Designing a nanobody against Caldicellulosiruptor CheW

The target is CheW from Caldicellulosiruptor, an adaptor protein of bacterial chemotaxis. The site spans several strands, their neighboring loops and a helix near the C-terminus, and it mixes hydrophobic and charged side chains.

Target sequence: MEQYLIFRLADEHYGLNVNNIENIEKLMPITRVPHTKEYVKGVINLRGEIVPVIDLREKIGVEKEDFGEETRILIVNWKSEFKVGLIIDEVLDVVYLSKEDFDQATRDRNEFKFSIAKYNGLLINIINLEDVLFEKTEEV

Starting nanobody: QVQLVESGGGLVRTGGSLRLSCAASGSISWLHIMKWYRQAPGLQREWIATIHVDKPDKYASSVEGRFTGSRENEETVYLYLNNLEPEDTAVYYCEVIDELQMESYWGQGTQVTVSS

The two are predicted to dock like this:
Amino acid sequence: MEQYLIFRLADEHYGLNVNNIENIEKLMPITRVPHTKEYVKGVINLRGEIVPVIDLREKIGVEKEDFGEETRILIVNWKSEFKVGLIIDEVLDVVYLSKEDFDQATRDRNEFKFSIAKYNGLLINIINLEDVLFEKTEEV
Amino acid sequence: QVQLVESGGGLVRTGGSLRLSCAASGSISWLHIMKWYRQAPGLQREWIATIHVDKPDKYASSVEGRFTGSRENEETVYLYLNNLEPEDTAVYYCEVIDELQMESYWGQGTQVTVSS
């Protein structure tokens, strides 16, 4: 049984393991950096650390809502040393999920496959950061 | 497309020193992390050092004090291996995490052999 942050991208529900989350920030000015992929919105200075920020809606291919008062930046860690900010539309809840809450089926969105969890009548697309954030290039 | 090339490995005697390099061919962003690993025969790959652009470097306890990283430029880092022991014999690999492009790359490795 592990904790998941449940959040919204457009009209869909997503979950991310809390172990990957360092902090949740309100939207703040993002400094654009040229020559990046479109979903990389730029960088922020988070208490002296430069953190890249991506629009998770653009990365996954979900329709964008305009930024609003509920827009958040999830600060996540990958491989213990890489921080990235993920723009999301709204934080909804923190829940415990166990193996029994997961469906064996997956849900496709563009080239991404998500595990599906059921919680209180909601279908939640579970994000694996490695599968969503980085293109694997070991075979270069 | 970025390719990483490790070099500088070789055969040295116990107590000797080597300088390994990891060089990226192609464009990597100015915000990236370069990590060093090694894999001895029959063992799992072991993280040994992380070379940041804008933060202090980090080292595994097994090599701290003996190995030192440095950055020549945005595409090339070094790892200085000092006071080498036979237990340091391994293939040394680098990994680059390009934080702005959201990409990760590995090199093919360079062999270090420490004779007694």

All structures and binding verdicts here come from computation, not experiment. Numbering runs sequentially along each chain rather than by an antibody scheme. Each mutant is built on the template, the best nanobody so far.

We begin with glutamate 95 to aspartate and tyrosine 105 to glutamine, both in CDR3. Glu95 forms a salt bridge with target Lys79, while Tyr105 only grazes target Thr137. Relative to the template, this pair sharply reduces predicted binding. The mutant cannot be placed reliably on CheW, so there are no contacts to tell us which change is responsible.

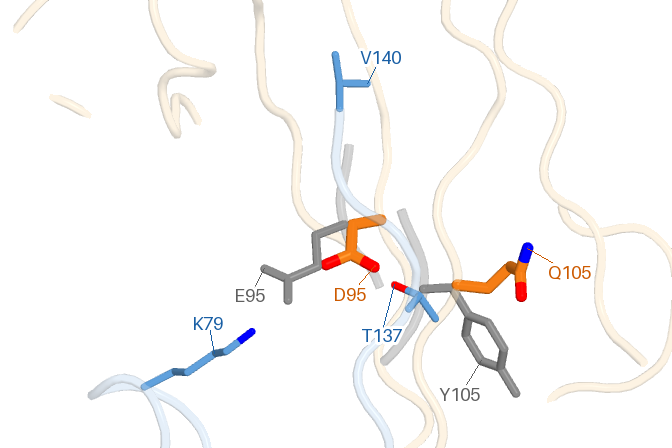
Glutamate 95 to aspartate and tyrosine 105 to glutamine, with old side chains gray, new ones orange, and target Lys79, Thr137 and Val140 blue. Only one of the repeated predictions is pictured each time, with dashes for its possible hydrogen bonds; the discussion ignores those that don't recur across predictions.

Next come aspartate 54 to asparagine in CDR2 and leucine 100 to glycine in CDR3. Asp54 brushes target Ile50, and Leu100 rests lightly against target Val33, Thr36, Val40, Val43 and Pro52. The computed verdict is strongly unfavorable, again without a trustworthy pose. Glycine may leave that largely hydrophobic patch uncovered and loosen the loop, though the asparagine could also contribute.

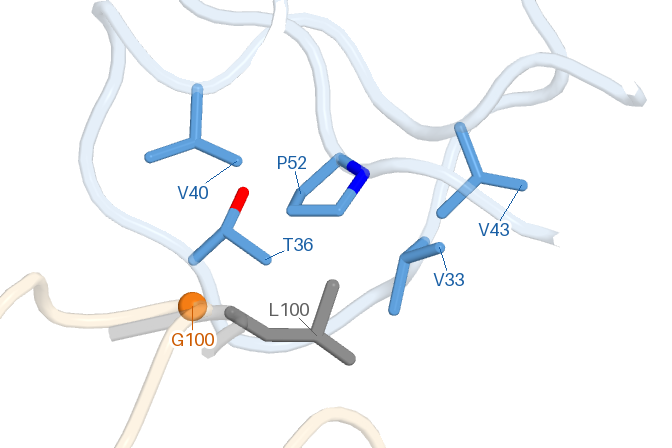
Leucine 100 to glycine, beside target Val33, Thr36, Val40, Val43 and Pro52.

Another mutant takes leucine 100 to tyrosine, over the same patch, and tyrosine 105 to serine, beside target Thr137. Once these are in, affinity is expected to be far lower, and no convincing complex emerges. Perhaps position 100 needs a moderately sized aliphatic group, which neither glycine nor tyrosine offers, but neither is tested alone.

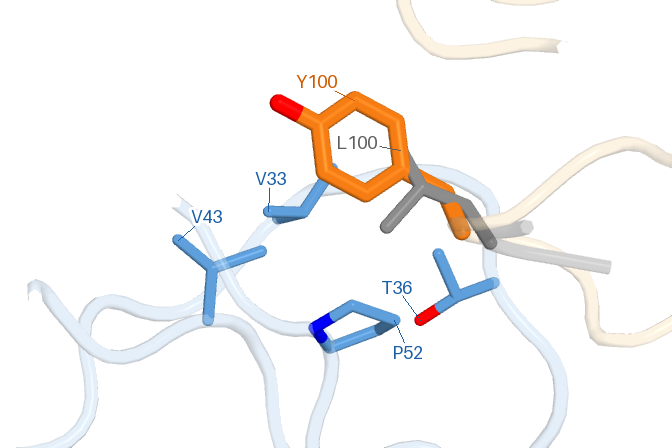
Leucine 100 to tyrosine, with target Val33, Thr36, Val43 and Pro52.

Now take lysine 35 to arginine in CDR1 and serine 104 to arginine in CDR3. Lys35 pairs with target Glu81, and Ser104 makes a backbone hydrogen bond to target Thr137. Next to the template, this mutant is predicted to bind better, and both mutations carry forward. Arg35 keeps the Glu81 bridge, while Arg104 lies against target Trp78 and Phe134 and bridges to target Glu130. Arginine suits such a spot, with a long stem for the rings and a charged tip for the acid. That plausibly outweighs losses such as the bridge from binder Glu95 to target Lys79, although the two arginines cannot be credited separately.

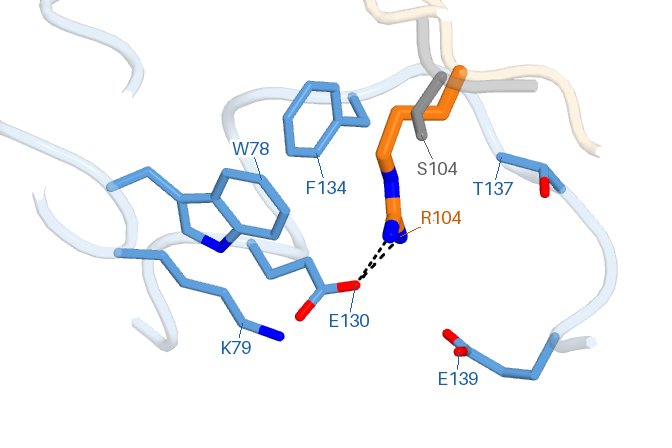
Serine 104 to arginine, among target Trp78, Lys79, Glu130, Phe134 and Thr137.

In CDR3 of this template, we change isoleucine 97 to serine and glutamate 103 to threonine. Ile97 sits against the target's aromatic cluster of Trp78, Phe82 and Phe134, while Glu103 bridges to target Lys37 and touches Glu135. The modelled outcome is a loss of binding. Ser97 reaches only Phe82, Thr103 gives up the bridge, and binder Arg35 loses its own with target Glu81. Poorer cover of the rings and lost charge pairing are both likely costs.

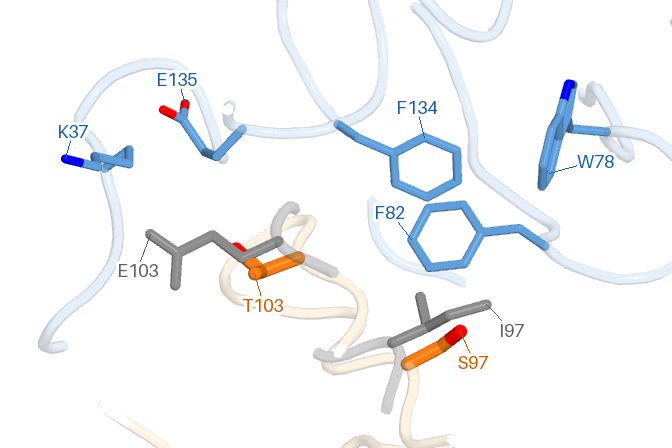
Isoleucine 97 to serine and glutamate 103 to threonine, with target Lys37, Trp78, Phe82, Phe134 and Glu135.

Isoleucine 97 to valine revisits that cluster, together with glutamate 99 to proline, at a CDR3 position touching target Phe82. These do essentially nothing to predicted binding, so the template stays. Val97 still reaches the whole cluster, and Pro99 keeps Phe82. New packing from CDR1 may offset binder Met102 losing touch with target Phe82 and Val84.

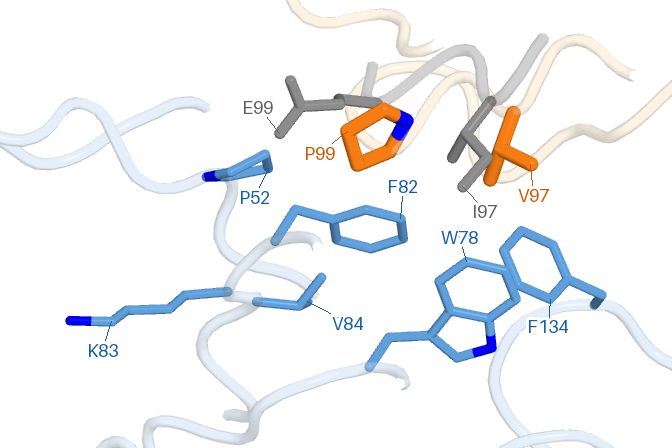
Isoleucine 97 to valine and glutamate 99 to proline, near target Pro52, Trp78, Phe82 and Phe134.

Glutamate 99 to proline is then paired with glutamine 101 to phenylalanine, also in CDR3. Glu99 leans on target Phe82, and Gln101 hydrogen bonds to target Lys37 and the backbone of His35. Here the computed verdict is favorable, and this becomes the template. Pro99 holds Phe82, while Phe101 lies against target Thr36 and retains a backbone hydrogen bond to Lys37. The ring may bury more surface while proline stiffens the loop. The previous neutral result hints that phenylalanine matters more, without isolating it.

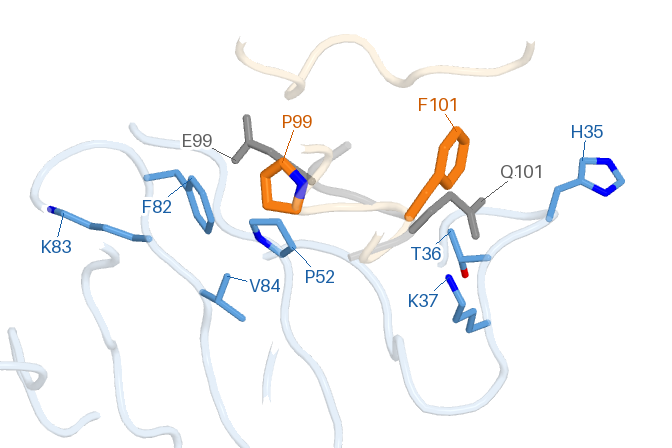
Glutamine 101 to phenylalanine and glutamate 99 to proline, with target His35, Thr36, Lys37, Pro52 and Phe82.

From there we try phenylalanine 101 to threonine and arginine 104 to methionine. Phe101 engages target Thr36 and Lys37, and Arg104 engages target Glu130 and Phe134. With both replaced, expected affinity is much lower. Thr101 only skims the target, and Met104 touches Trp78 and Phe134 but cannot form the Glu130 salt bridge. Hydrophobic contact at 104 apparently does not make up for losing both ring and charge.

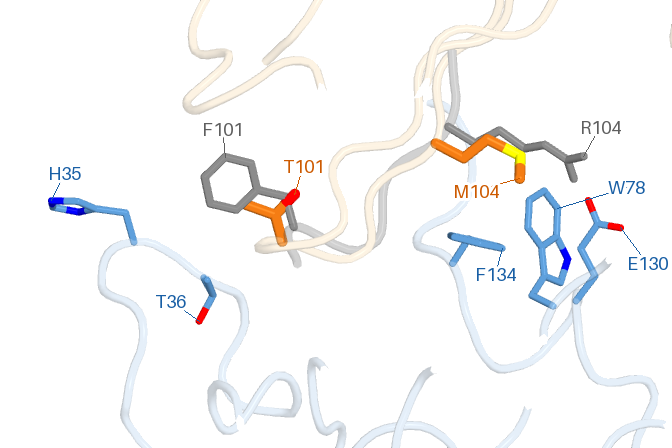
Arginine 104 to methionine and phenylalanine 101 to threonine, with target His35, Thr36, Trp78, Glu130 and Phe134.

Proline 99 to alanine and phenylalanine 101 to histidine alter the residues resting on target Phe82 and Thr36, respectively. This mutant is predicted to bind worse than the template. Both contacts survive, and His101 hydrogen bonds to the backbone of target His35. However, binder residues 101 and 102 lose their backbone bonds to target Lys37, and Met102 leaves target Tyr39, suggesting a less well seated loop.

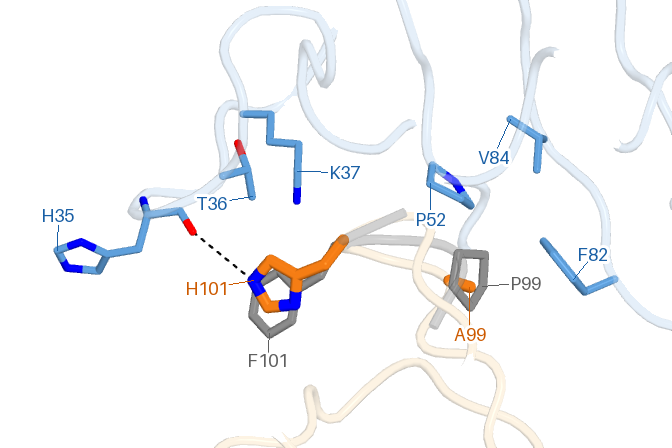
Phenylalanine 101 to histidine and proline 99 to alanine, near target His35, Thr36, Lys37 and Phe82.

Consider proline 99 to serine, against target Phe82, with arginine 104 to alanine, against target Glu130 and Phe134. The computed outcome is weaker binding. Ser99 still touches Phe82 and Ala104 still touches Phe134, but the Glu130 bridge is gone. As with methionine, that points to the charge at 104, though a more flexible residue 99 may contribute.

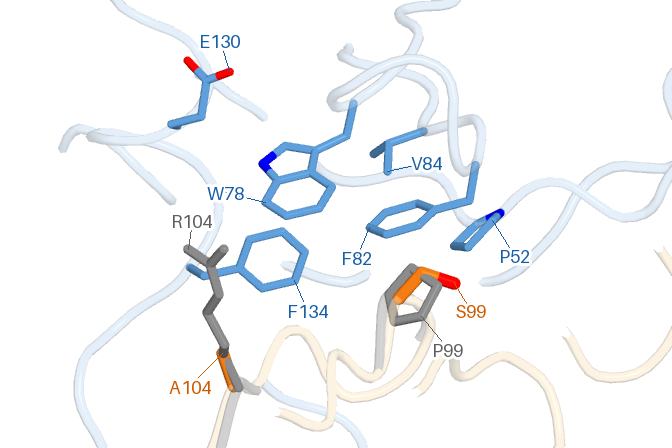
Arginine 104 to alanine and proline 99 to serine, with target Trp78, Phe82, Glu130 and Phe134.

Histidine 52 to phenylalanine in CDR2 comes with isoleucine 97 to valine. His52 lies against target Glu81, and Ile97 against the aromatic cluster. Together they improve predicted binding, and both enter the template. Each new residue keeps its predecessor's partners, while binder Pro99 gains target Pro52 and binder Met102 gains target Phe134. The smaller valine may let CDR3 settle closer, or phenylalanine may cover the Glu81 stem better; the contacts do not decide between these.

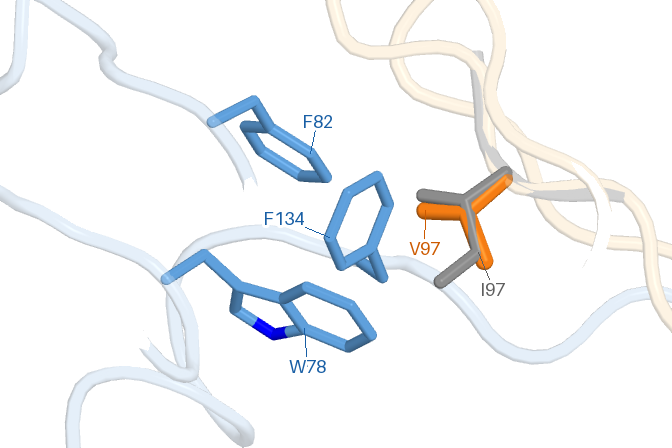
Isoleucine 97 to valine, against target Trp78, Phe82 and Phe134.

In CDR1, we next change isoleucine 33 to valine and arginine 35 to lysine. Ile33 touches target Trp78, Glu81 and Phe82, while Arg35 lies on Trp78 and bridges to Glu81. For this pair the modelled verdict is unfavorable. Val33 keeps only Phe82. Lys35 holds the bridge but leaves Trp78 and sits near target Lys79, and binder Lys58 loses its Glu81 bridge. Thinner packing and repulsion between positive charges are plausible causes.

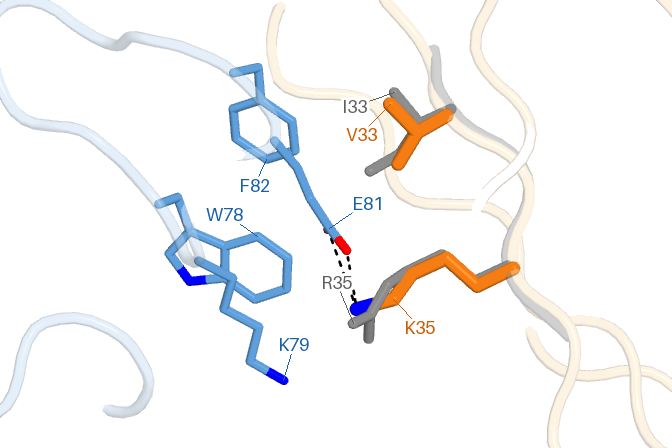
Arginine 35 to lysine and isoleucine 33 to valine, with target Trp78, Lys79, Glu81 and Phe82.

Arginine 35 to lysine, at target Trp78 and Glu81, is also combined with methionine 102 to leucine in CDR3. Met102 nestles among target Tyr39, Ile54, Leu133 and Phe134, with a backbone bond to Lys37. Once both are in, predicted affinity falls steeply. Leu102 retains only Tyr39 and Ile54, perhaps because a branched side chain lacks methionine's reach. Lys35 again leaves Trp78, and binder Lys58 again loses Glu81, which suggests that arginine helps organize this corner.

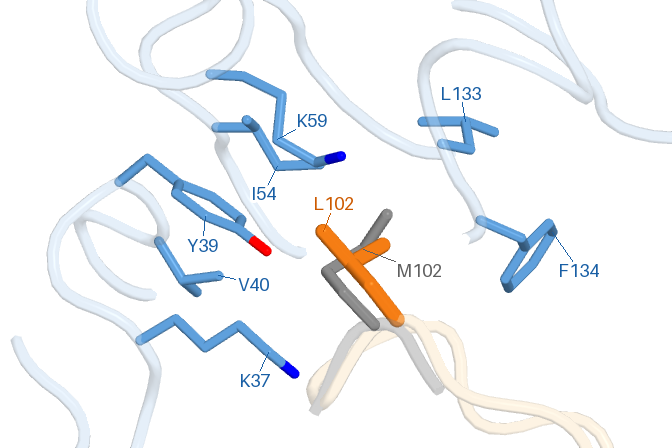
Methionine 102 to leucine, among target Lys37, Tyr39, Ile54, Leu133 and Phe134.

Another mutant carries arginine 35 to glutamine and aspartate 98 to methionine. Arg35 has the same Trp78 and Glu81 partners, while Asp98 in CDR3 scarcely reaches target Phe134. The outcome is a large predicted loss of binding. Gln35 merely brushes Trp78, Met98 finds no stable partner, and binder Ile33 and Thr50 stop packing against Glu81. Removing the positive charge beside that acid is the likelier cause, though Asp98 could help shape the loop.

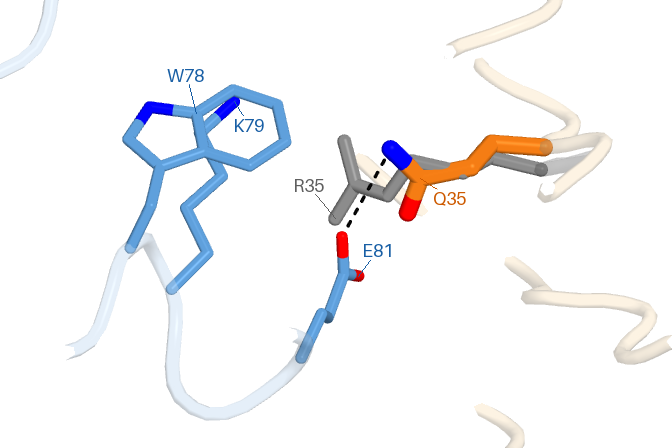
Arginine 35 to glutamine, beside target Trp78, Lys79 and Glu81.

Then come isoleucine 33 to methionine and, in CDR2, lysine 58 to arginine. Ile33 spans target Trp78, Glu81 and Phe82, while Lys58 lies along Glu81, bridges to it and hydrogen bonds to the backbone of target Lys79. Compared with the template, this mutant is expected to bind far worse. Arg58 preserves the polar bonds but not the packing, Met33 touches only Phe82, and binder Pro99 and Leu100 lose target Pro52. The longer side chains may be nudging the nanobody out of position.

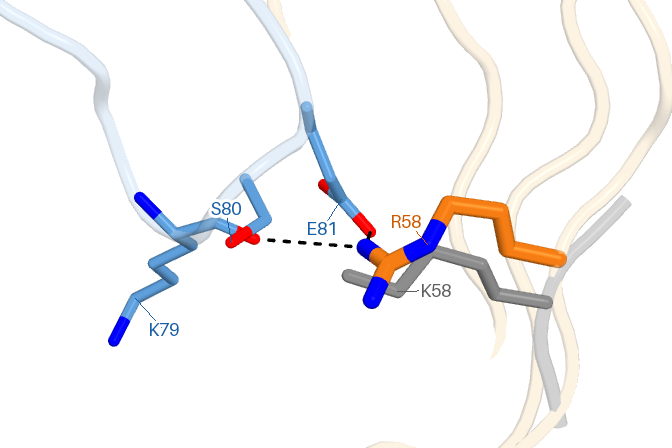
Lysine 58 to arginine, with target Lys79, Ser80 and Glu81.

The best design overall is therefore the template carrying Arg35, Phe52, Val97, Pro99, Phe101 and Arg104. It is predicted to bind far better than the starting nanobody, with a confidently modelled interface.

Final sequence: QVQLVESGGGLVRTGGSLRLSCAASGSISWLHIMRWYRQAPGLQREWIATIFVDKPDKYASSVEGRFTGSRENEETVYLYLNNLEPEDTAVYYCEVVDPLFMERYWGQGTQVTVSS

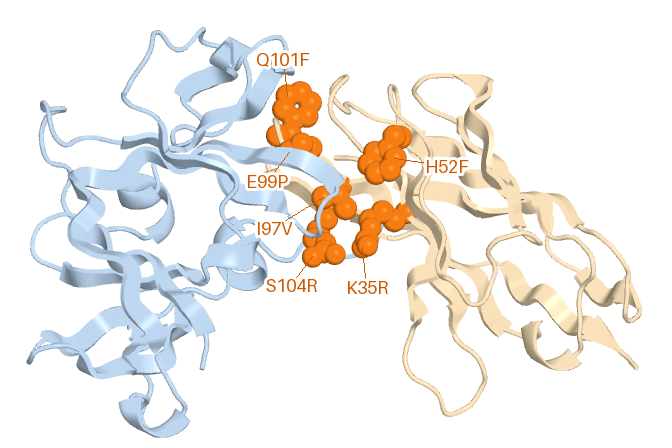
The final complex, with CheW pale blue, the nanobody pale orange, and side chains that differ from the start as orange spheres.

The predictions favor a binder that fits hydrophobic side chains onto CheW's aromatic cluster and pairs the charges around it. On target Trp78, Phe82 and Phe134, that means compact, branched residues: isoleucine at binder position 33 and valine or isoleucine at 97. Along CDR3, they favor proline at 99, leucine at 100, phenylalanine at 101 against target Thr36, and methionine at 102 reaching from target Tyr39 to Leu133. Target Glu81 is best served by binder Arg35 and Lys58 with Phe52 alongside, target Glu130 by binder Arg104, and target Lys37 by binder Glu103 and the CDR3 backbone.

Because the mutations come in pairs, these individual preferences remain inferences. With that caution, the predictions argue against small polar residues at 97 and 101, against removing the charges at 35, 103 and 104, and against assuming that a conservative swap at 33, 35, 58 or 102 is harmless.